# Tuning a nanobody against a DUF6673 protein

The target was a DUF6673 domain-containing protein from Ethanoligenens harbinense. The site was a mostly helical surface, with hydrophobic side chains bordered by charged ones.

Target sequence: MEINGVTLDLDLDDMDKAEQVQKVIEGMQSKIEQVKETDDYVTGGRKVCRIVNDCFNQIFGTGTSEKIFEGMKLTPHIDAFVALGDAIKEQKEQQNAHMQSVCHKYSPNRTERRARKK

Starting nanobody, 125 residues: QVQLVETGGGLVQTGGSLRLSCKASGRTLFYGVRGWFRQAPGKERDFVAKINTHRGTTTYADSVKGRFTISRDNASNMVYLLMNNLKPEDTAVYYCAAGFVLDLFLSDPDAYDYWGQGTQVTVSS

Folding the sequences together gives this model.
Amino acid sequence: MEINGVTLDLDLDDMDKAEQVQKVIEGMQSKIEQVKETDDYVTGGRKVCRIVNDCFNQIFGTGTSEKIFEGMKLTPHIDAFVALGDAIKEQKEQQNAHMQSVCHKYSPNRTERRARKK
Amino acid sequence: QVQLVETGGGLVQTGGSLRLSCKASGRTLFYGVRGWFRQAPGKERDFVAKINTHRGTTTYADSVKGRFTISRDNASNMVYLLMNNLKPEDTAVYYCAAGFVLDLFLSDPDAYDYWGQGTQVTVSS
């Protein structure tokens, strides 16, 4: 995927990368809830940018957020995170279609609810 | 807490139009997303449309794209769904919802924190 001219390698067919991404997304949930409880617009916006920076750095490597973003500009951070979410969803849908095909052939009663947002 | 109230549902003929409204009251969410979902009898709640309150970016389910328009009025905490060219398969209870911009998978109802009570839309043939 590409964000602000920076090429980022996201391959969720790699189970190590998939596990890393899952852990990063799960680790964000408490921070996201803290932002929802923040009463100050600027403080909340800064927290949003920091969460997105940490997310990209943990998934794509230290220093990634400095390549993608200029400071704490809110709109670019939100747009990048939405793009990341879209890319994850697209790859998970391809994996789910593949796994459903395999499970139907060998184990049609297989069900899974791996990622659950709270 | 945020309370959401839908209005504007009713009975309409195929090809007709309706405009649904959703008023939010209570503590507003910074960096929010407002969505519309619908639930036909015996079916799960399906995504219809969403709008980012920060930028006004919209997303639509494929089944309604080109026919439905989501819009907002941040000053009044209102979100609207203009439904044109209605079809019998659009018959459902329509719900508005409120979520947060960093929640992933906002086409999934589980991603939304707050829900309205729903309003019935019935499209007759």
């Amino acid at each position: 995927m590409e964000i602000n001219g920076v090429t980022l390698d996201l391959d969720l067919d790699d189970m190590d990368k998939a596990e890393q991404v899952q852990k990063v997304i799960e680790g964000m949930q408490s921070k996201i809830e803290q932002v929802k409880e923040t009463d100050d617009y600027v403080t909340g916006g800064r927290k949003v940018c920091r969460i997105v920076n940490d997310c990209f750095n943990q998934i794509f490597g230290t220093g990634t957020s400095e390549k993608i973003f200029e400071g704490m500009k809110l709109t670019p951070h939100i747009d990048a995170f939405v793009a990341l979410g879209d890319a994850i969803k697209e790859q998970k849908e391809q994996q789910n279609a593949h796994m459903q095909s395999v499970c139907h052939k060998y184990s049609p009663n297989r069900t899974e609810r791996r990622a659950r947002k709270k | 807490q945020v309370q959401l109230v839908e209005t504007g549902g009713g009975l309409v003929q195929t090809g007709g139009s309706l405009r649904l409204s959703c008023k939010a009251s209570g503590r507003t969410l910074f960096y929010g997303v407002r969505g519309w979902f619908r639930q036909a009898p015996g079916k799960e709640r399906d995504f219809v449309a969403k709008i980012n309150t920060h930028r006004g970016t919209t997303t639509y389910a494929d089944s309604v794209k080109g026919r439905f328009t989501i819009s907002r009025d941040n000053a009044s905490n209102m979100v609207y769904l203009l439904m044109n060219n209605l079809k019998p398969e659009d018959t459902a209870v329509y719900y508005c919802a409120a979520g947060f911009v960093l929640d992933l998978f906002l086409s999934d109802p589980d991603a939304y924190d707050y829900w309205g009570q729903g309003t019935q839309v019935t499209v007759s043939s």

Every structure and binding effect described here was predicted by computation, not measured. Residues are numbered sequentially along each chain, not by an antibody scheme. Each variant was made from the parent, meaning the best design so far, and all mutations were in the nanobody's binding loops, CDR1, CDR2 and CDR3.

## CDR2 and the hydrophobic stretch of CDR3

The first variant was T53→S + L104→A. In CDR2, T53 had no lasting contact with the target, while L104 in CDR3 lay against target I25 and F81. The predicted binding verdict was unfavorable. Neither new residue held a contact, and the nanobody shifted. Alanine was probably too short to replace leucine, although the mutations were not tested separately.

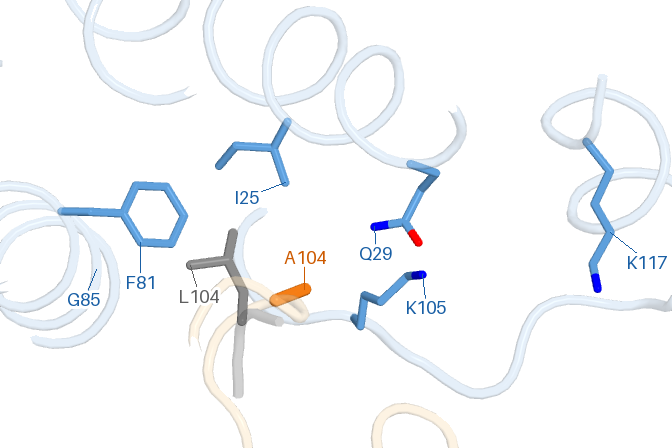
L104→A is shown near target I25, F81 and G85, with the old side chain gray, the new one orange and target residues blue. Dashes in these pictures mark polar contacts in a single prediction; the text goes by what most predictions agree on, which may be fewer bonds.

Next came H54→W + L102→W. In CDR2, H54 touched target L74 and I78 and hydrogen-bonded to T75, while L102 in CDR3 sat among target I32, V48, I51 and F81. The computed effect on binding was severely detrimental. No reliable placement of the nanobody emerged, perhaps because one or both tryptophans were too bulky.

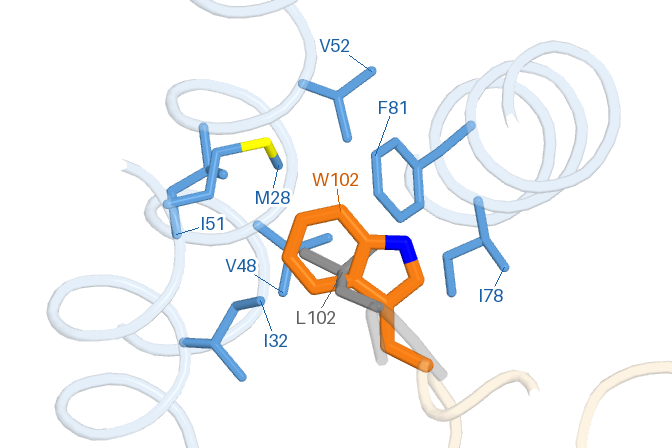
L102→W is shown with target I32, V48, I51 and F81.

F100→Y added a hydroxyl to a CDR3 ring that rested on target I32, V35 and K36. What it produced was weaker predicted binding. Tyrosine kept target I32 and K36 but lost V35, and binder D103 lost its salt bridge to target K36. The hydroxyl may have displaced the ring.

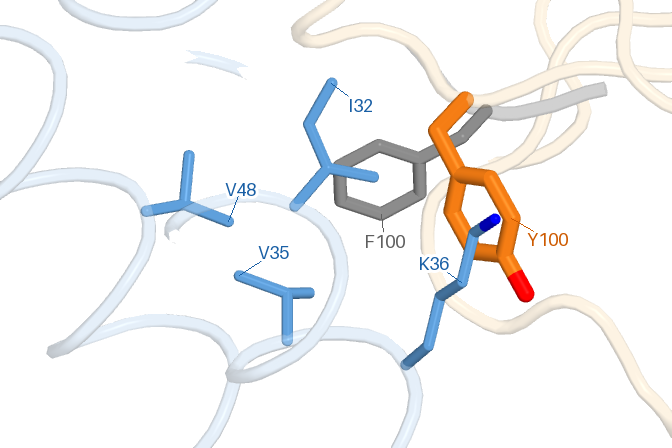
F100→Y is shown with target I32, V35, K36 and V48.

F100→T replaced the same ring with a small, branched side chain. In summary, the prediction was a major setback. No trustworthy pose was found, plausibly because threonine could not cover target I32 and V35 as a ring could. The starting design remained the parent.

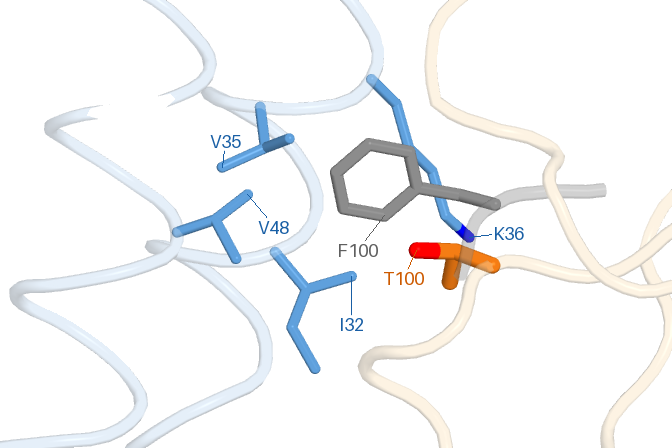
F100→T is shown with target I32, V35, K36 and V48.

N52→I changed a CDR2 residue that only grazed target I78. The modelled verdict was favorable, and this variant became the parent. Isoleucine settled against target V82, although binder H54 lost its hydrogen bond to target T75. A nonpolar side chain likely suited this patch better than an amide.

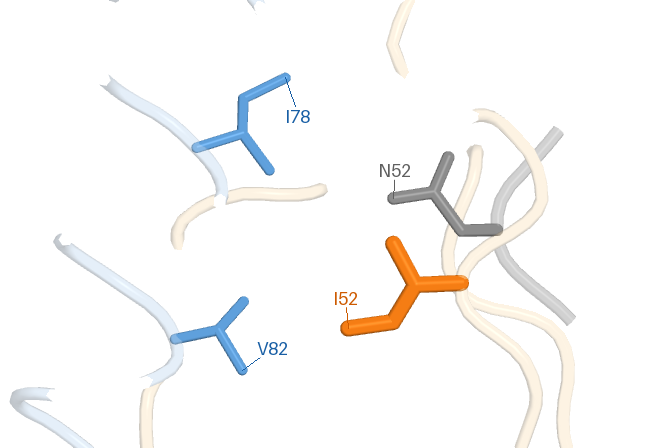
N52→I is shown with target I78 and V82.

## CDR1, CDR3 and the target's lysines

L29→F enlarged a CDR1 residue that leaned on target Y41. Its effect on predicted binding was strongly detrimental. The pose moved, phenylalanine met target K36 instead, and binder R27 lost its hydrogen bonds to the backbone of target K36 and E37. The ring may not have fitted where leucine had sat.

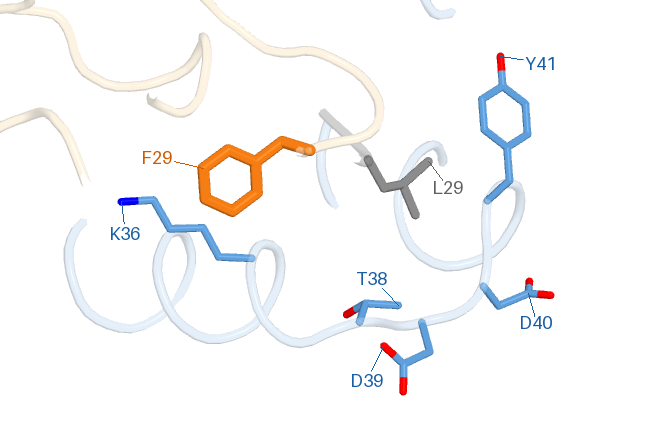
L29→F is shown with target K36, D39 and Y41.

D103→R reversed the charge of a CDR3 residue that, in this parent, only brushed target K36 and F81. The result was weaker computed binding. In a shifted pose, arginine hydrogen-bonded to target Q29, touched I32 and formed a salt bridge with E33, but also approached the positive K36. That repulsion, or the loss of CDR1 contacts with target V35 and T38, may have outweighed the gains.

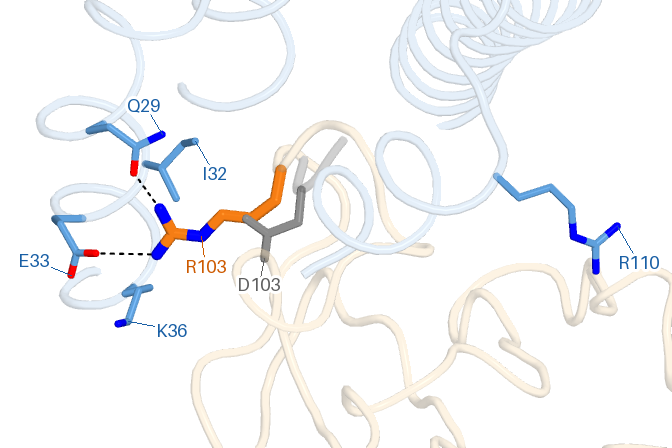
D103→R is shown with target Q29, I32, E33 and K36.

L29→F + D103→R combined those mutations, replacing the leucine on target Y41 and the aspartate near target K36. The prediction amounted to a setback, though a smaller one than for L29→F alone. The pose shifted again, with both new residues near target K36, and binder F30 lost target V35, G44 and G45. The contacts did not explain the milder penalty, and neither mutation was kept.

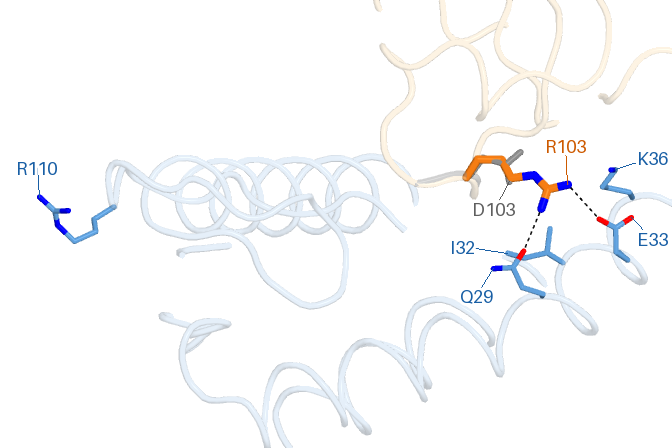
D103→R in the paired variant is shown with target Q29, E33 and K36.

V33→I + S107→D altered a CDR1 residue with no persistent target contact and a CDR3 serine that just reached target K89. The predicted verdict was favorable, and both mutations joined N52→I in the parent. Binder I33 still made no regular contact, while D107 formed a salt bridge with target K89. That charge pairing was the likelier explanation, but an indirect contribution from I33 could not be excluded.

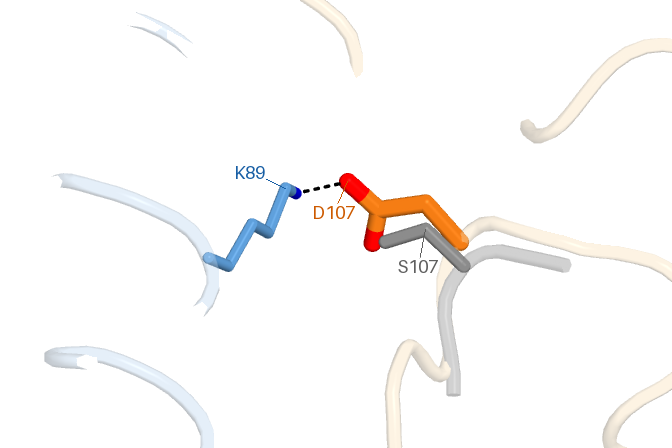
S107→D is shown with target K89.

## The patches around target T75 and V35

H54→R + F100→H changed the CDR2 histidine, now resting on target I78, and the CDR3 ring on target I32, V35 and K36. The effect on modelled binding was strongly favorable, and both were carried forward. Arginine hydrogen-bonded to target Y41 and T75 and lay along L74, while histidine retained target I32 and V35. Binder F30 also gained target V48, and binder F105 gained target I25.

Arginine's reach and hydrogen-bond donors probably suited the target's hydroxyl groups, and histidine's compact ring may have fitted where tyrosine's did not. Neither mutation was tried alone, so the credit belonged to the pair.

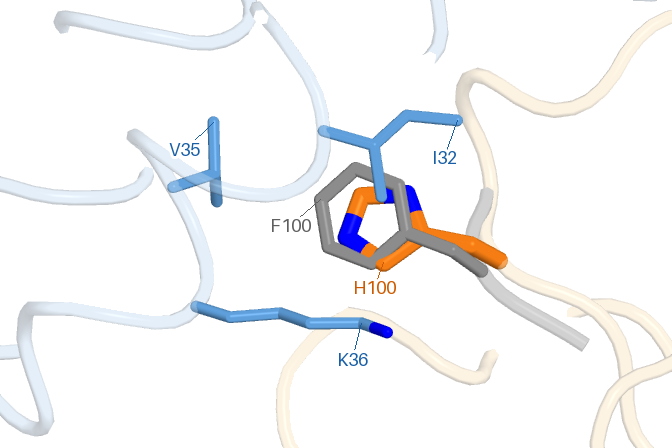
F100→H is shown with target I32, V35 and K36.

## The surface from target I25 to K89, and the edge at K36

L104→I reshaped the side chain lying against target I25 and F81. What it produced was much weaker predicted binding. Isoleucine kept target I25 but exchanged F81 for G85, and binder H100 lost target I32 and V35. Branching closer to the backbone apparently disturbed the loop's fit, even with size unchanged.

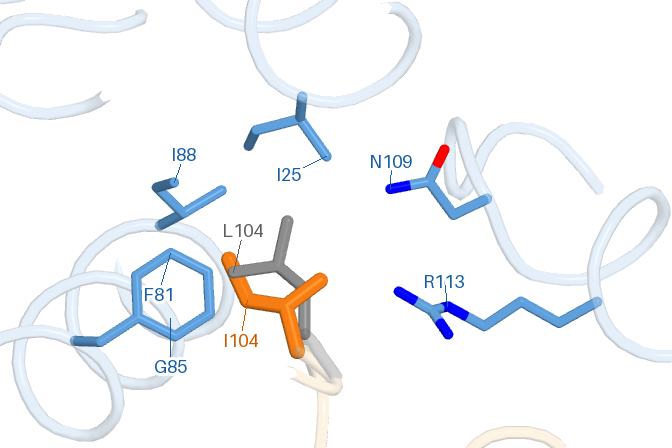
L104→I is shown with target I25, F81, G85 and I88.

Y31→N + F105→T removed aromatic rings from CDR1 and CDR3. Binder Y31 had hydrogen-bonded to target K36, and binder F105 had covered target I25, I88 and K89. The computed outcome was a large setback. With no dependable pose to inspect, lost aromatic surface was a plausible cause, but neither position could be singled out.

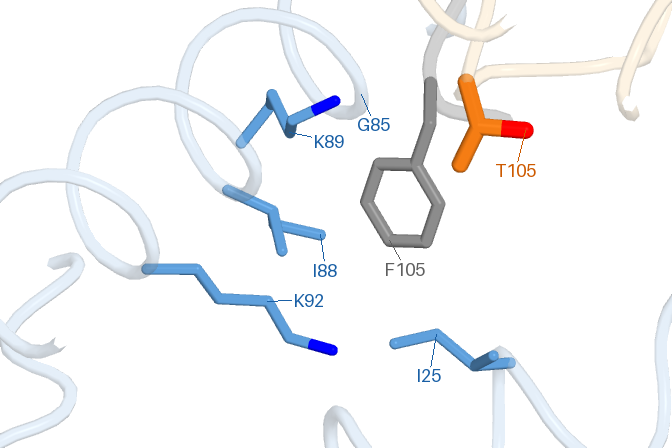
F105→T is shown near target I25, I88 and K89, with the variant laid onto the parent's pose.

L104→V + D107→S shortened the leucine on target I25 and F81 and removed the aspartate that paired with target K89, close to the like-charged E93. The predicted verdict was unfavorable. Valine touched target F81, V82 and G85 but not I25, serine held no contact, and binder H100 again lost target I32 and V35. Altered packing and the missing salt bridge could both have contributed.

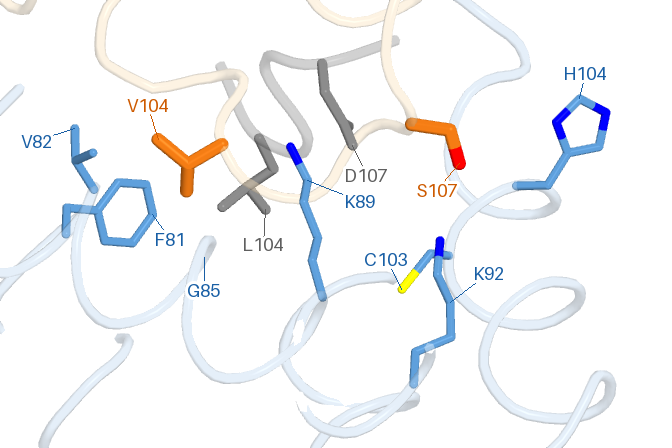
L104→V + D107→S is shown with target F81, V82, G85 and K89.

F105→L changed only the ring spanning target I25, I88 and K89. The effect on computed binding was sharply detrimental. Leucine merely skimmed target G85, K89 and C103, and binder H100 came away from target I32 and V35. The position seemed to need a broad ring as well as hydrophobicity.

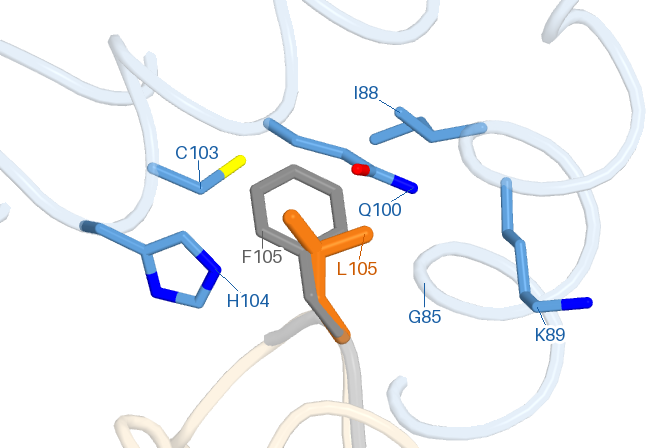
F105→L is shown near target G85, I88 and K89, with the parent laid onto the new pose.

F105→L + D108→E replaced that ring again and lengthened a CDR3 aspartate that had no stable target contact. The pair gave weaker modelled binding, though less drastically than F105→L alone. The nanobody moved, bringing L105 onto target F81 and taking binder L29 from target Y41 to L74 and I78. This rearrangement may have partly compensated for the missing ring.

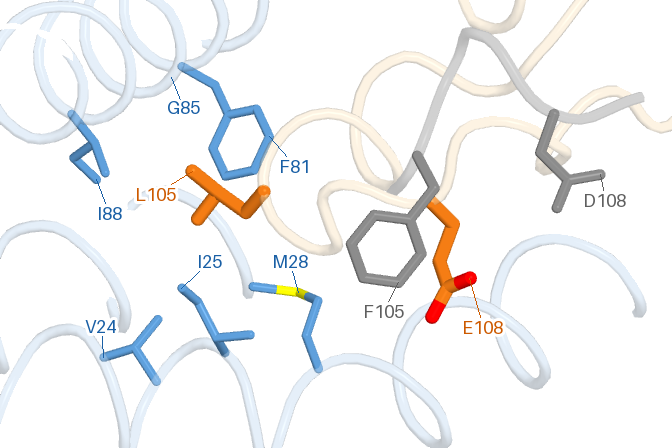
The F105→L + D108→E variant is shown near target I25, F81 and I88, with the parent laid onto the new pose.

D113→Y replaced a CDR3 aspartate that formed a salt bridge with target K36. In summary, it was a severe predicted setback. Tyrosine lay against that lysine but could not balance its charge. A new hydrogen bond from binder R27 to the lysine's backbone apparently did not make up the loss.

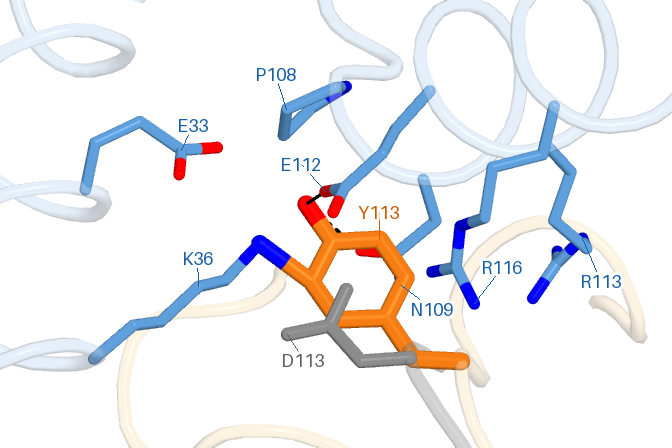
D113→Y is shown with target E33 and K36.

## The whole interface

The best design carried V33→I + N52→I + H54→R + F100→H + S107→D. It was predicted to bind far better than the start, with a confidently modelled interface.

Final sequence: QVQLVETGGGLVQTGGSLRLSCKASGRTLFYGIRGWFRQAPGKERDFVAKIITRRGTTTYADSVKGRFTISRDNASNMVYLLMNNLKPEDTAVYYCAAGHVLDLFLDDPDAYDYWGQGTQVTVSS

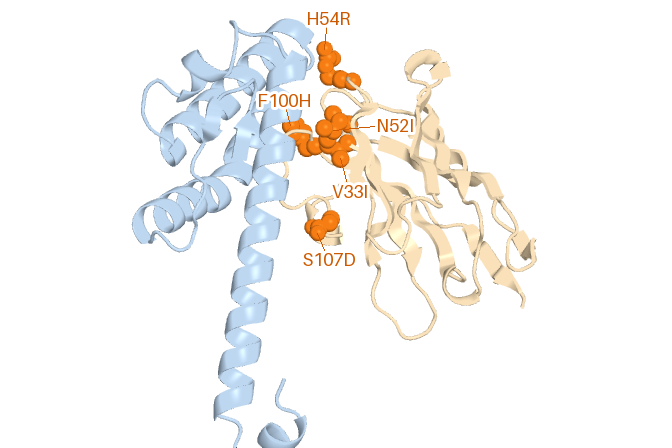
The final complex is shown with the target pale blue, the binder pale orange and side chains that differ from the start as orange spheres.

The predictions favored a closely fitted hydrophobic center. In CDR3, that meant L102 among target I32, V48, I51 and F81, leucine at 104 against target I25 and F81, and phenylalanine at 105 across target I25, I88 and K89. A compact ring at binder position 100 covered target I32 and V35. From the other loops, L29 met target Y41, F30 lay between target V35 and L74, and a nonpolar residue at 52 reached target V82.

Around that center, the predictions favored complementary polar groups. Binder aspartates at 107 and 113 faced target K89 and K36, and binder R54 reached target Y41 and T75. Binder K50 and R55 paired with target D86 and D79, though neither was varied.

The computed results argued against smaller or β-branched residues at binder positions 104 and 105, tyrosine or threonine at 100, phenylalanine at 29, arginine at 103 and tyrosine at 113. Tryptophans at 54 and 102 were disfavored as a pair. New local contacts often came with losses elsewhere, so a mutation was best judged across the whole interface.